The target is a coil-containing protein from an unclassified Caudoviricetes virus, possibly just one domain of it. The site is largely helical, with adjoining loops, and the binder is a nanobody.

Target: MSVEIIVPNAEQDTKCDKWIDMSCEKKNITLRDLYNVCGQIHQQLQMKEQLPPPMGGGELSDHETLITSWLPAIMQRIKTRAEQGEY

Starting nanobody: DVQLVESGGGLVQPGGSLRLSCAASESIFSFYIMAWYRQGPGEQRELVAVISSAGTARYADSVKGRFTISRDNAKNMVYLLMSNLRPEDTAVYYCNRLNGEPWGQGTQVTVSS

Co-folded model of the target and the binder:
């Protein structure tokens, strides 16, 4: 079964919020910090794709695969919450 | 202010072993793909090993089978176990997130008889 494109909706917002809140609490960081981390993860995934296959080009862990597919929705949700005054 | 501190280097004979450590100052480093690089005398810095946030490791061909990268996210540590060391492994070794800046001071590894 192909991977479905993630589209924003209330259920996805709830899943994003759960991950965001858990991540910020566990790491003791702000929403702004997490947004910056997500951007840096995006850059790393782009760099990893360019590595030679022995170094893991095109290979992601299950966790990295999940975050990659949700990354746009997570970053948009963080931005929305930050614009609403959350830290 | 240094976010990553490498240690564990030294002078070792060919065939010897060393374990390098990388202490991250911030817990956010557990999110990142982390890497060891090295820079030999007069050479460009080269990627040696990478490890995903979940612990999946990959190696440059020149060190595969001899080096092991690992991480302990609870302690914000990344390690490089180097075995069967050769003179060509002599370099300053650096830890960083993949595609990251800035760089720490590194730790010198010298393999000589």
């Amino acid at each position: 079964m192909s991977v479905e494109i993630i589209v924003p909706n209330a259920e996805q917002d709830t899943k994003c919020d759960k991950w965001i809140d858990m991540s910020c609490e566990k790491k003791n960081i702000t929403l702004r910090d997490l947004y910056n981390v997500c951007g840096q993860i995006h850059q790393q995934l782009q760099m990893k794709e360019q590595l030679p296959p022995p170094m893991g080009g095109g290979e992601l862990s299950d966790h990295e695969t999940l975050i990659t597919s949700w990354l746009p929705a997570i970053m948009q949700r963080i931005k929305t919450r930050a614009e609403q005054g959350e830290y | 202010d240094v976010q990553l501190v490498e240690s564990g280097g030294g002078l070792v004979q060919p065939g010897g072993s060393l374990r390098l450590s990388c202490a991250a100052s911030e817990s956010i480093f557990s999110f990142y793909i982390m890497a060891w690089y090295r820079q030999g005398p007069g050479e460009q810095r080269e990627l040696v090993a990478v490890i995903s946030s979940a612990g999946t490791a990959r190696y440059a061909d020149s060190v595969k089978g001899r080096f092991t990268i690992s991480r302990d996210n609870a302690k914000n540590m990344v390690y490089l176990l180097m075995s069967n060391l050769r003179p060509e492994d002599t370099a300053v070794y650096y830890c960083n997130r993949l595609n990251g800046e800035p760089w720490g001071q590194g730790t010198q590894v010298t393999v000589s008889s």

Numbering runs sequentially along each chain, not by an antibody scheme. Every structure and change in binding here is computed, and none is confirmed by measurement. Each variant is built on the incumbent, the best design so far.

## Tyrosine at 98

In CDR3, Leu98 packs against target Met47, Lys48 and Leu51, and its backbone hydrogen-bonds to Gln44. Does tyrosine in place of Leu98 improve on the starting design?

Prediction: No, it is a large step backward. No reliable bound structure emerges, perhaps because the rigid ring cannot fit where leucine does.

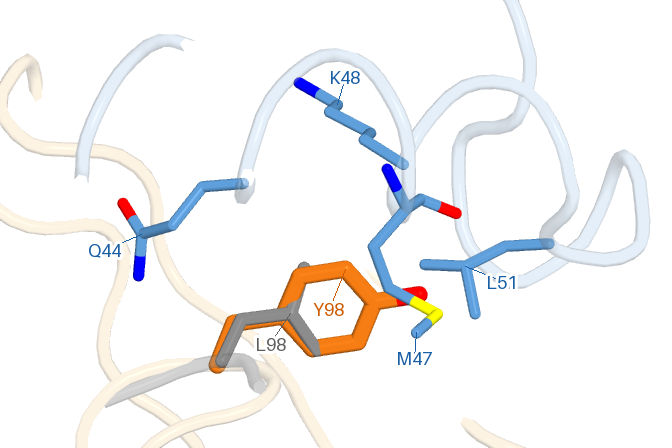
Tyrosine in place of Leu98, overlaid on the earlier pose by target Gln44, Met47, Lys48 and Leu51, with the old side chain gray, the new orange and target residues blue. These views use one predicted model apiece and draw its polar contacts as dashes; the description keeps to bonds found in a majority of the models.

## Valine at 58

In CDR2, Arg58 rests against target Met55. Does valine in place of Arg58 strengthen the nanobody's hold?

Prediction: No, binding weakens. Valine touches target Met47, Leu51 and Met55, but the nanobody shifts, so the added contacts may come at the expense of the overall fit.

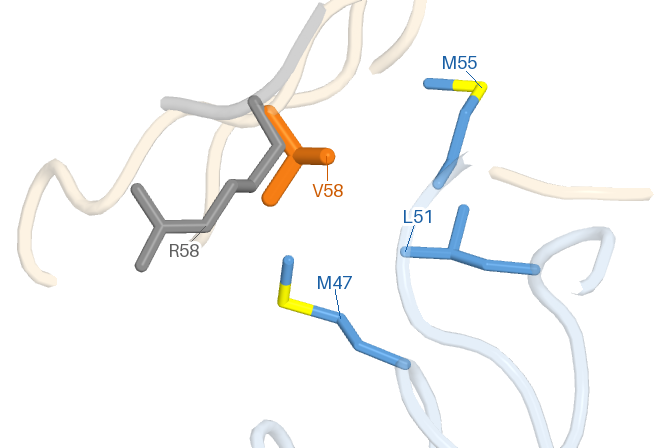
Valine in place of Arg58 by target Met47, Leu51 and Met55, with the old binder overlaid on the new pose.

## Tyrosine at 58

Is tyrosine in place of Arg58, the neighbor of target Met55, likely to reinforce the interaction?

Prediction: Yes, likely reinforced. Tyrosine keeps Met55 and adds target Lys48 and Gly56, plausibly by offering them a broad, uncharged face. This variant becomes the incumbent.

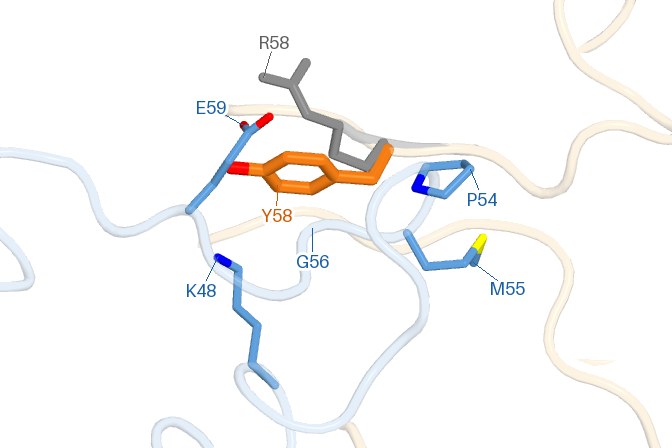
Tyrosine in place of Arg58 near target Lys48, Met55 and Gly56.

## Alanine at 33

In CDR1, Ile33 lies against target Gln44 and Lys48, with a backbone hydrogen bond to Gln44. Can a variant with alanine in place of Ile33 out-bind the incumbent?

Prediction: No, it falls far short. The complex cannot be modelled with confidence, and a lone methyl group probably leaves too much space unfilled.

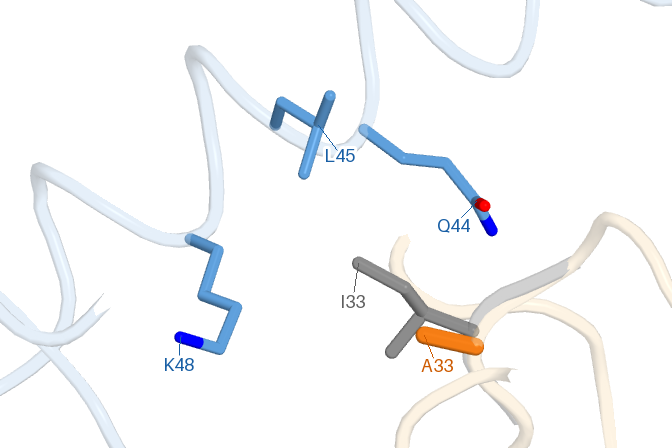
Alanine in place of Ile33, overlaid on the earlier pose by target Gln44 and Lys48.

## Arginine at 30

Ser30, in CDR1, hydrogen-bonds to target Lys27. Is arginine in place of Ser30 an improvement?

Prediction: No, it is a major setback, with no dependable pose. A long, positive side chain may crowd and repel the lysine.

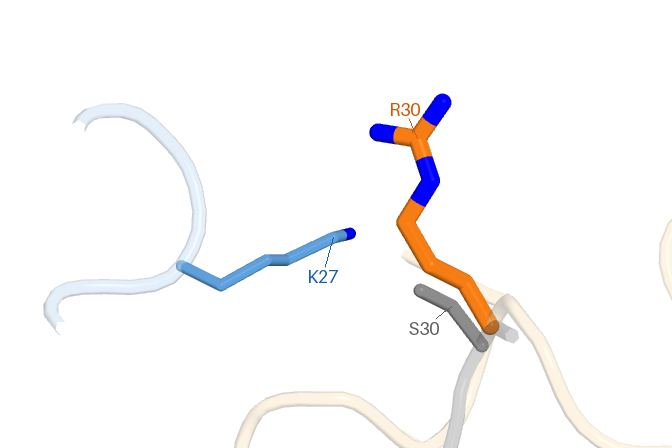
Arginine in place of Ser30, overlaid on the earlier pose by target Lys27.

## Serine at 32

Tyr32, in CDR1, packs against target Val37, Gln40, Ile41 and Gln44 and hydrogen-bonds to Gln40. Does serine in place of Tyr32 tighten binding?

Prediction: No, binding gets much weaker, and no convincing complex forms. Serine keeps a hydroxyl but presumably lacks the ring's reach and surface.

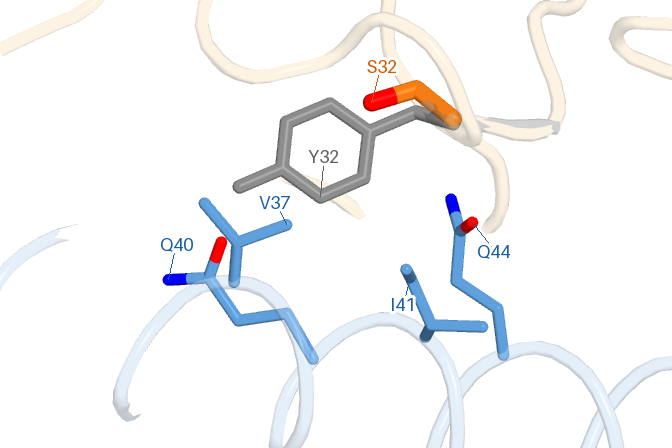
Serine in place of Tyr32, overlaid on the earlier pose by target Val37, Gln40, Ile41 and Gln44.

## Isoleucine at 32

Is isoleucine in place of Tyr32 likely to reinforce the interaction along that same helix?

Prediction: No, likely badly undermined. Isoleucine only grazes target Gln44. Binder Leu98 gains packing on Gln44, but binder Ile28 and Phe31 lose target Ile29 and Leu34, respectively. Hydrophobicity alone seems not to suffice.

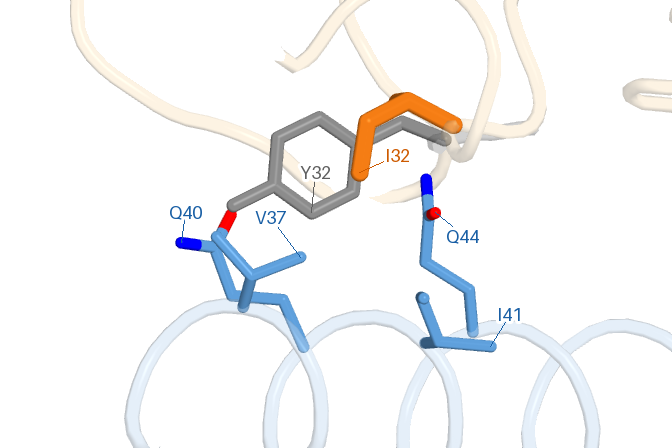
Isoleucine in place of Tyr32 near target Val37, Gln40, Ile41 and Gln44.

## Methionine at 33

Can methionine in place of Ile33, beside target Gln44 and Lys48, beat the incumbent?

Prediction: No, it ties. Methionine preserves both contacts and the backbone bond, suggesting that comparable nonpolar bulk serves equally well. Binder Leu98 picks up target Gln44 while binder Phe31 loses target Ile41. Isoleucine stays.

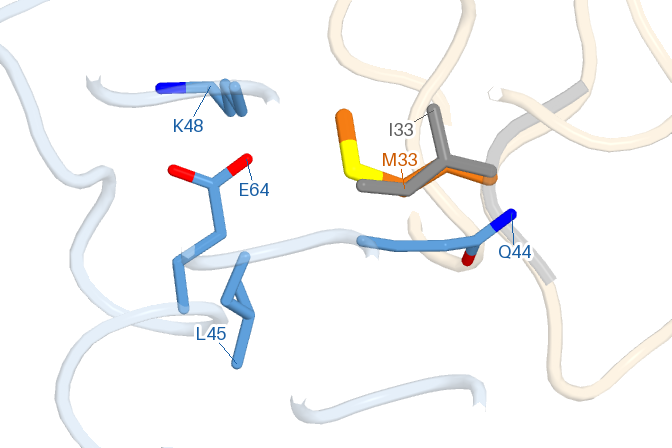
Methionine in place of Ile33 near target Gln44 and Lys48.

## Lysine at 58

Tyr58 covers target Lys48, Met55 and Gly56. Is lysine in place of Tyr58 an improvement?

Prediction: No, it is a step backward. The nanobody adopts a different pose, with lysine against target Leu51 and Met55. A slender chain may replace the flat ring poorly.

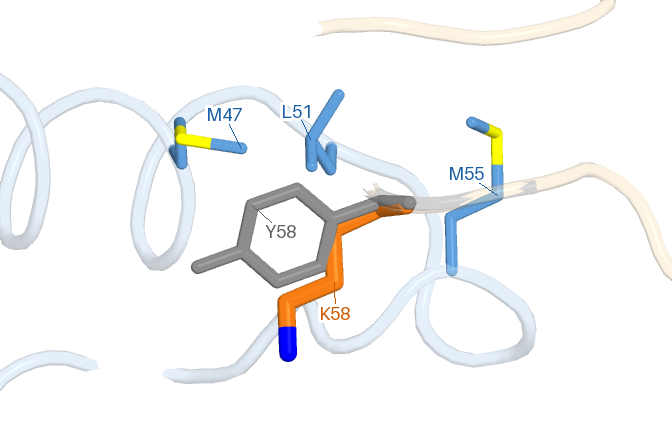
Lysine in place of Tyr58 by target Met47, Leu51 and Met55, with the old binder overlaid on the new pose.

## Tyrosine at 31

Phe31, in CDR1, nestles among target Trp19, Ser23, Lys27, Leu34, Val37 and Ile41. Does tyrosine in place of Phe31 strengthen the hold?

Prediction: No, binding weakens sharply, and no trustworthy pose is found. This mostly hydrophobic pocket may offer the added hydroxyl neither room nor a partner.

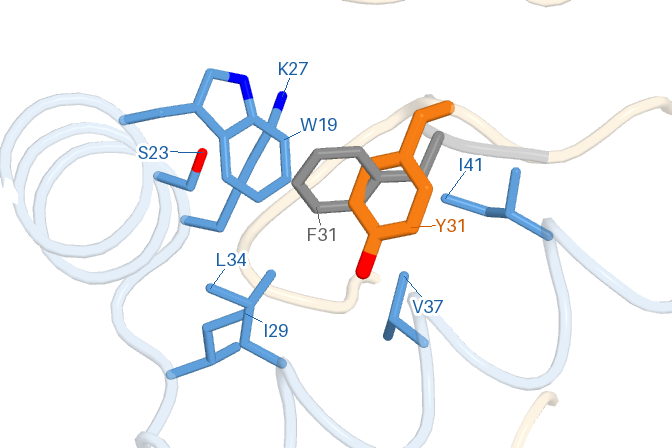
Tyrosine in place of Phe31, overlaid on the earlier pose by target Trp19, Lys27, Leu34, Val37 and Ile41.

## Arginine at 32

Is arginine in place of Tyr32, which packs on the target helix and bonds to its Gln40, likely to reinforce the interaction?

Prediction: No, likely severely undermined, with no reliable placement. Arginine has length and hydrogen-bond donors, but its charge probably suits target Val37 and Ile41 poorly.

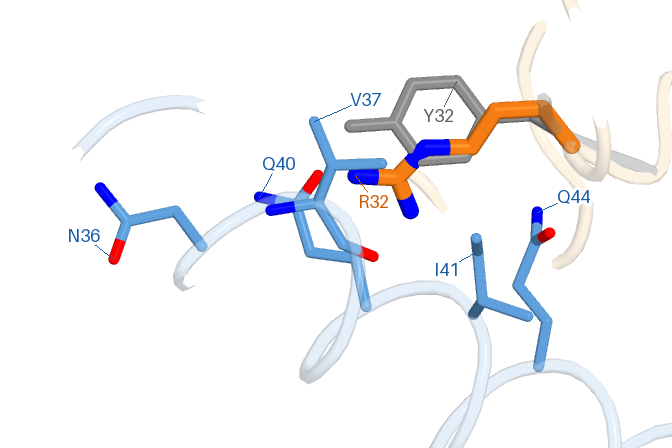
Arginine in place of Tyr32, overlaid on the earlier pose by target Val37, Gln40, Ile41 and Gln44.

## Aspartate at 52

Ser52, in CDR2, just brushes target Glu64. Can a variant with aspartate in place of Ser52 out-bind the incumbent?

Prediction: Yes, it can. Aspartate hydrogen-bonds to target Ser61, which apparently outweighs the like charge of nearby Glu64. The new incumbent carries both Asp52 and Tyr58.

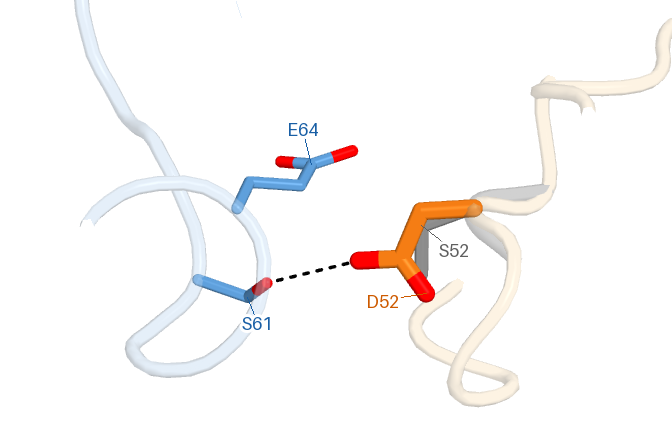
Aspartate in place of Ser52 near target Ser61 and Glu64.

## Valine at 33

Ile33 still touches target Gln44 and Lys48. Is valine in place of Ile33 an improvement?

Prediction: No, it is a step down. Valine keeps the packing and backbone bond with Gln44 but misses Lys48, probably for want of one carbon. Binder Asp52 loses its bond to target Ser61, though binder Ser27 gains a backbone bond to target Lys27.

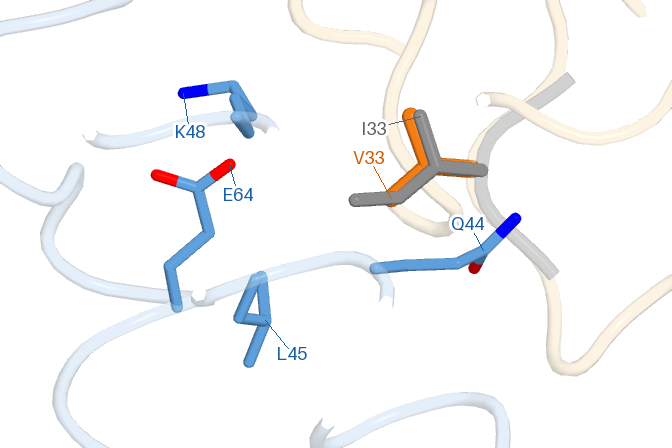
Valine in place of Ile33 near target Gln44 and Lys48.

## Tyrosine at 30

Does tyrosine in place of Ser30, the hydrogen-bond partner of target Lys27, strengthen binding?

Prediction: No, binding gets weaker. The ring leans on Lys27 and binder Phe31 gains target Ser23, but this packing seems not to repay the lost hydrogen bond.

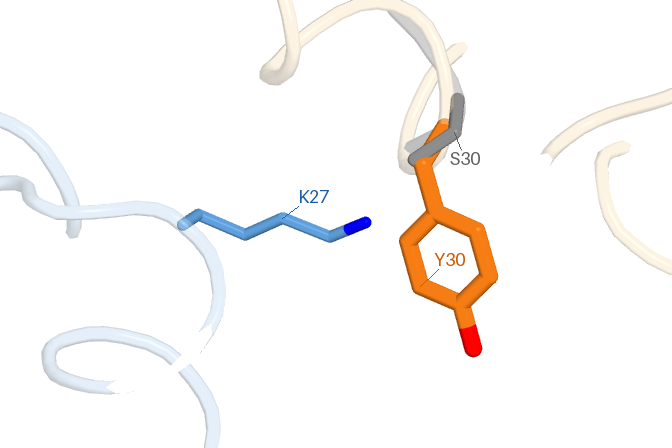
Tyrosine in place of Ser30 beside target Lys27.

## Arginine at 58

With Asp52 present, is arginine in place of Tyr58, against target Lys48, Met55 and Gly56, likely to reinforce the interaction?

Prediction: No, likely left as is. Arginine packs on Met55 and hydrogen-bonds to the backbone of target Gly57 and Glu59, perhaps offsetting the like charge of Lys48. Tyrosine stays, but its earlier advantage appears to depend on the rest of the binder.

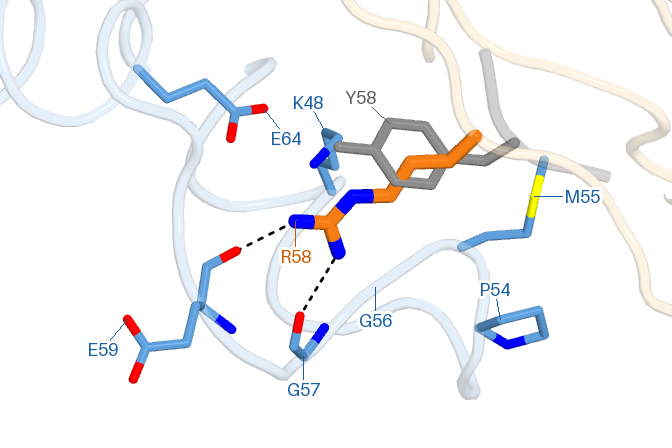
Arginine in place of Tyr58 near target Lys48, Met55, Gly57 and Glu59.

## Serine at 33

Can serine in place of Ile33, next to target Gln44 and Lys48, outdo the incumbent?

Prediction: No, it falls well short. The backbone bond to Gln44 survives, but the packing on both residues disappears, suggesting that the side chain's bulk matters.

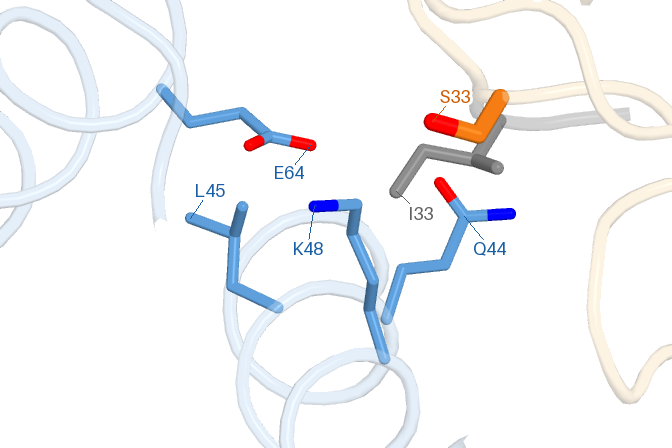
Serine in place of Ile33 near target Gln44 and Lys48.

## What the target wants

The best design carries two substitutions, tyrosine in place of Arg58 and aspartate in place of Ser52. It is predicted to bind far better than the start, with moderate confidence in the modelled interface.

Best design: DVQLVESGGGLVQPGGSLRLSCAASESIFSFYIMAWYRQGPGEQRELVAVIDSAGTAYYADSVKGRFTISRDNAKNMVYLLMSNLRPEDTAVYYCNRLNGEPWGQGTQVTVSS

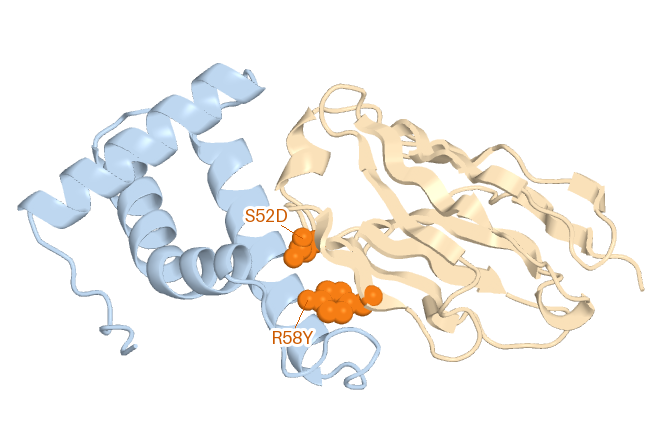
The final complex, with the target pale blue, the binder pale orange and the side chains of binder Asp52 and Tyr58 as orange spheres.

The predictions favor keeping CDR1 as the anchor: phenylalanine at 31 for the hydrophobic pocket, tyrosine at 32 to pack on the helix and bond to target Gln40, and isoleucine or methionine at 33 to reach target Gln44 and Lys48. They also favor small, polar serine at 30 facing target Lys27, and leucine at 98 against target Met47 and Leu51.

In CDR2, they favor aspartate at 52 to bond to target Ser61, and tyrosine at 58 over target Met55, with arginine comparable once Asp52 is present.

They argue against shrinking position 33, losing the ring at 32, adding a hydroxyl at 31, putting bulky residues at 30 or tyrosine at 98, and using valine or lysine at 58.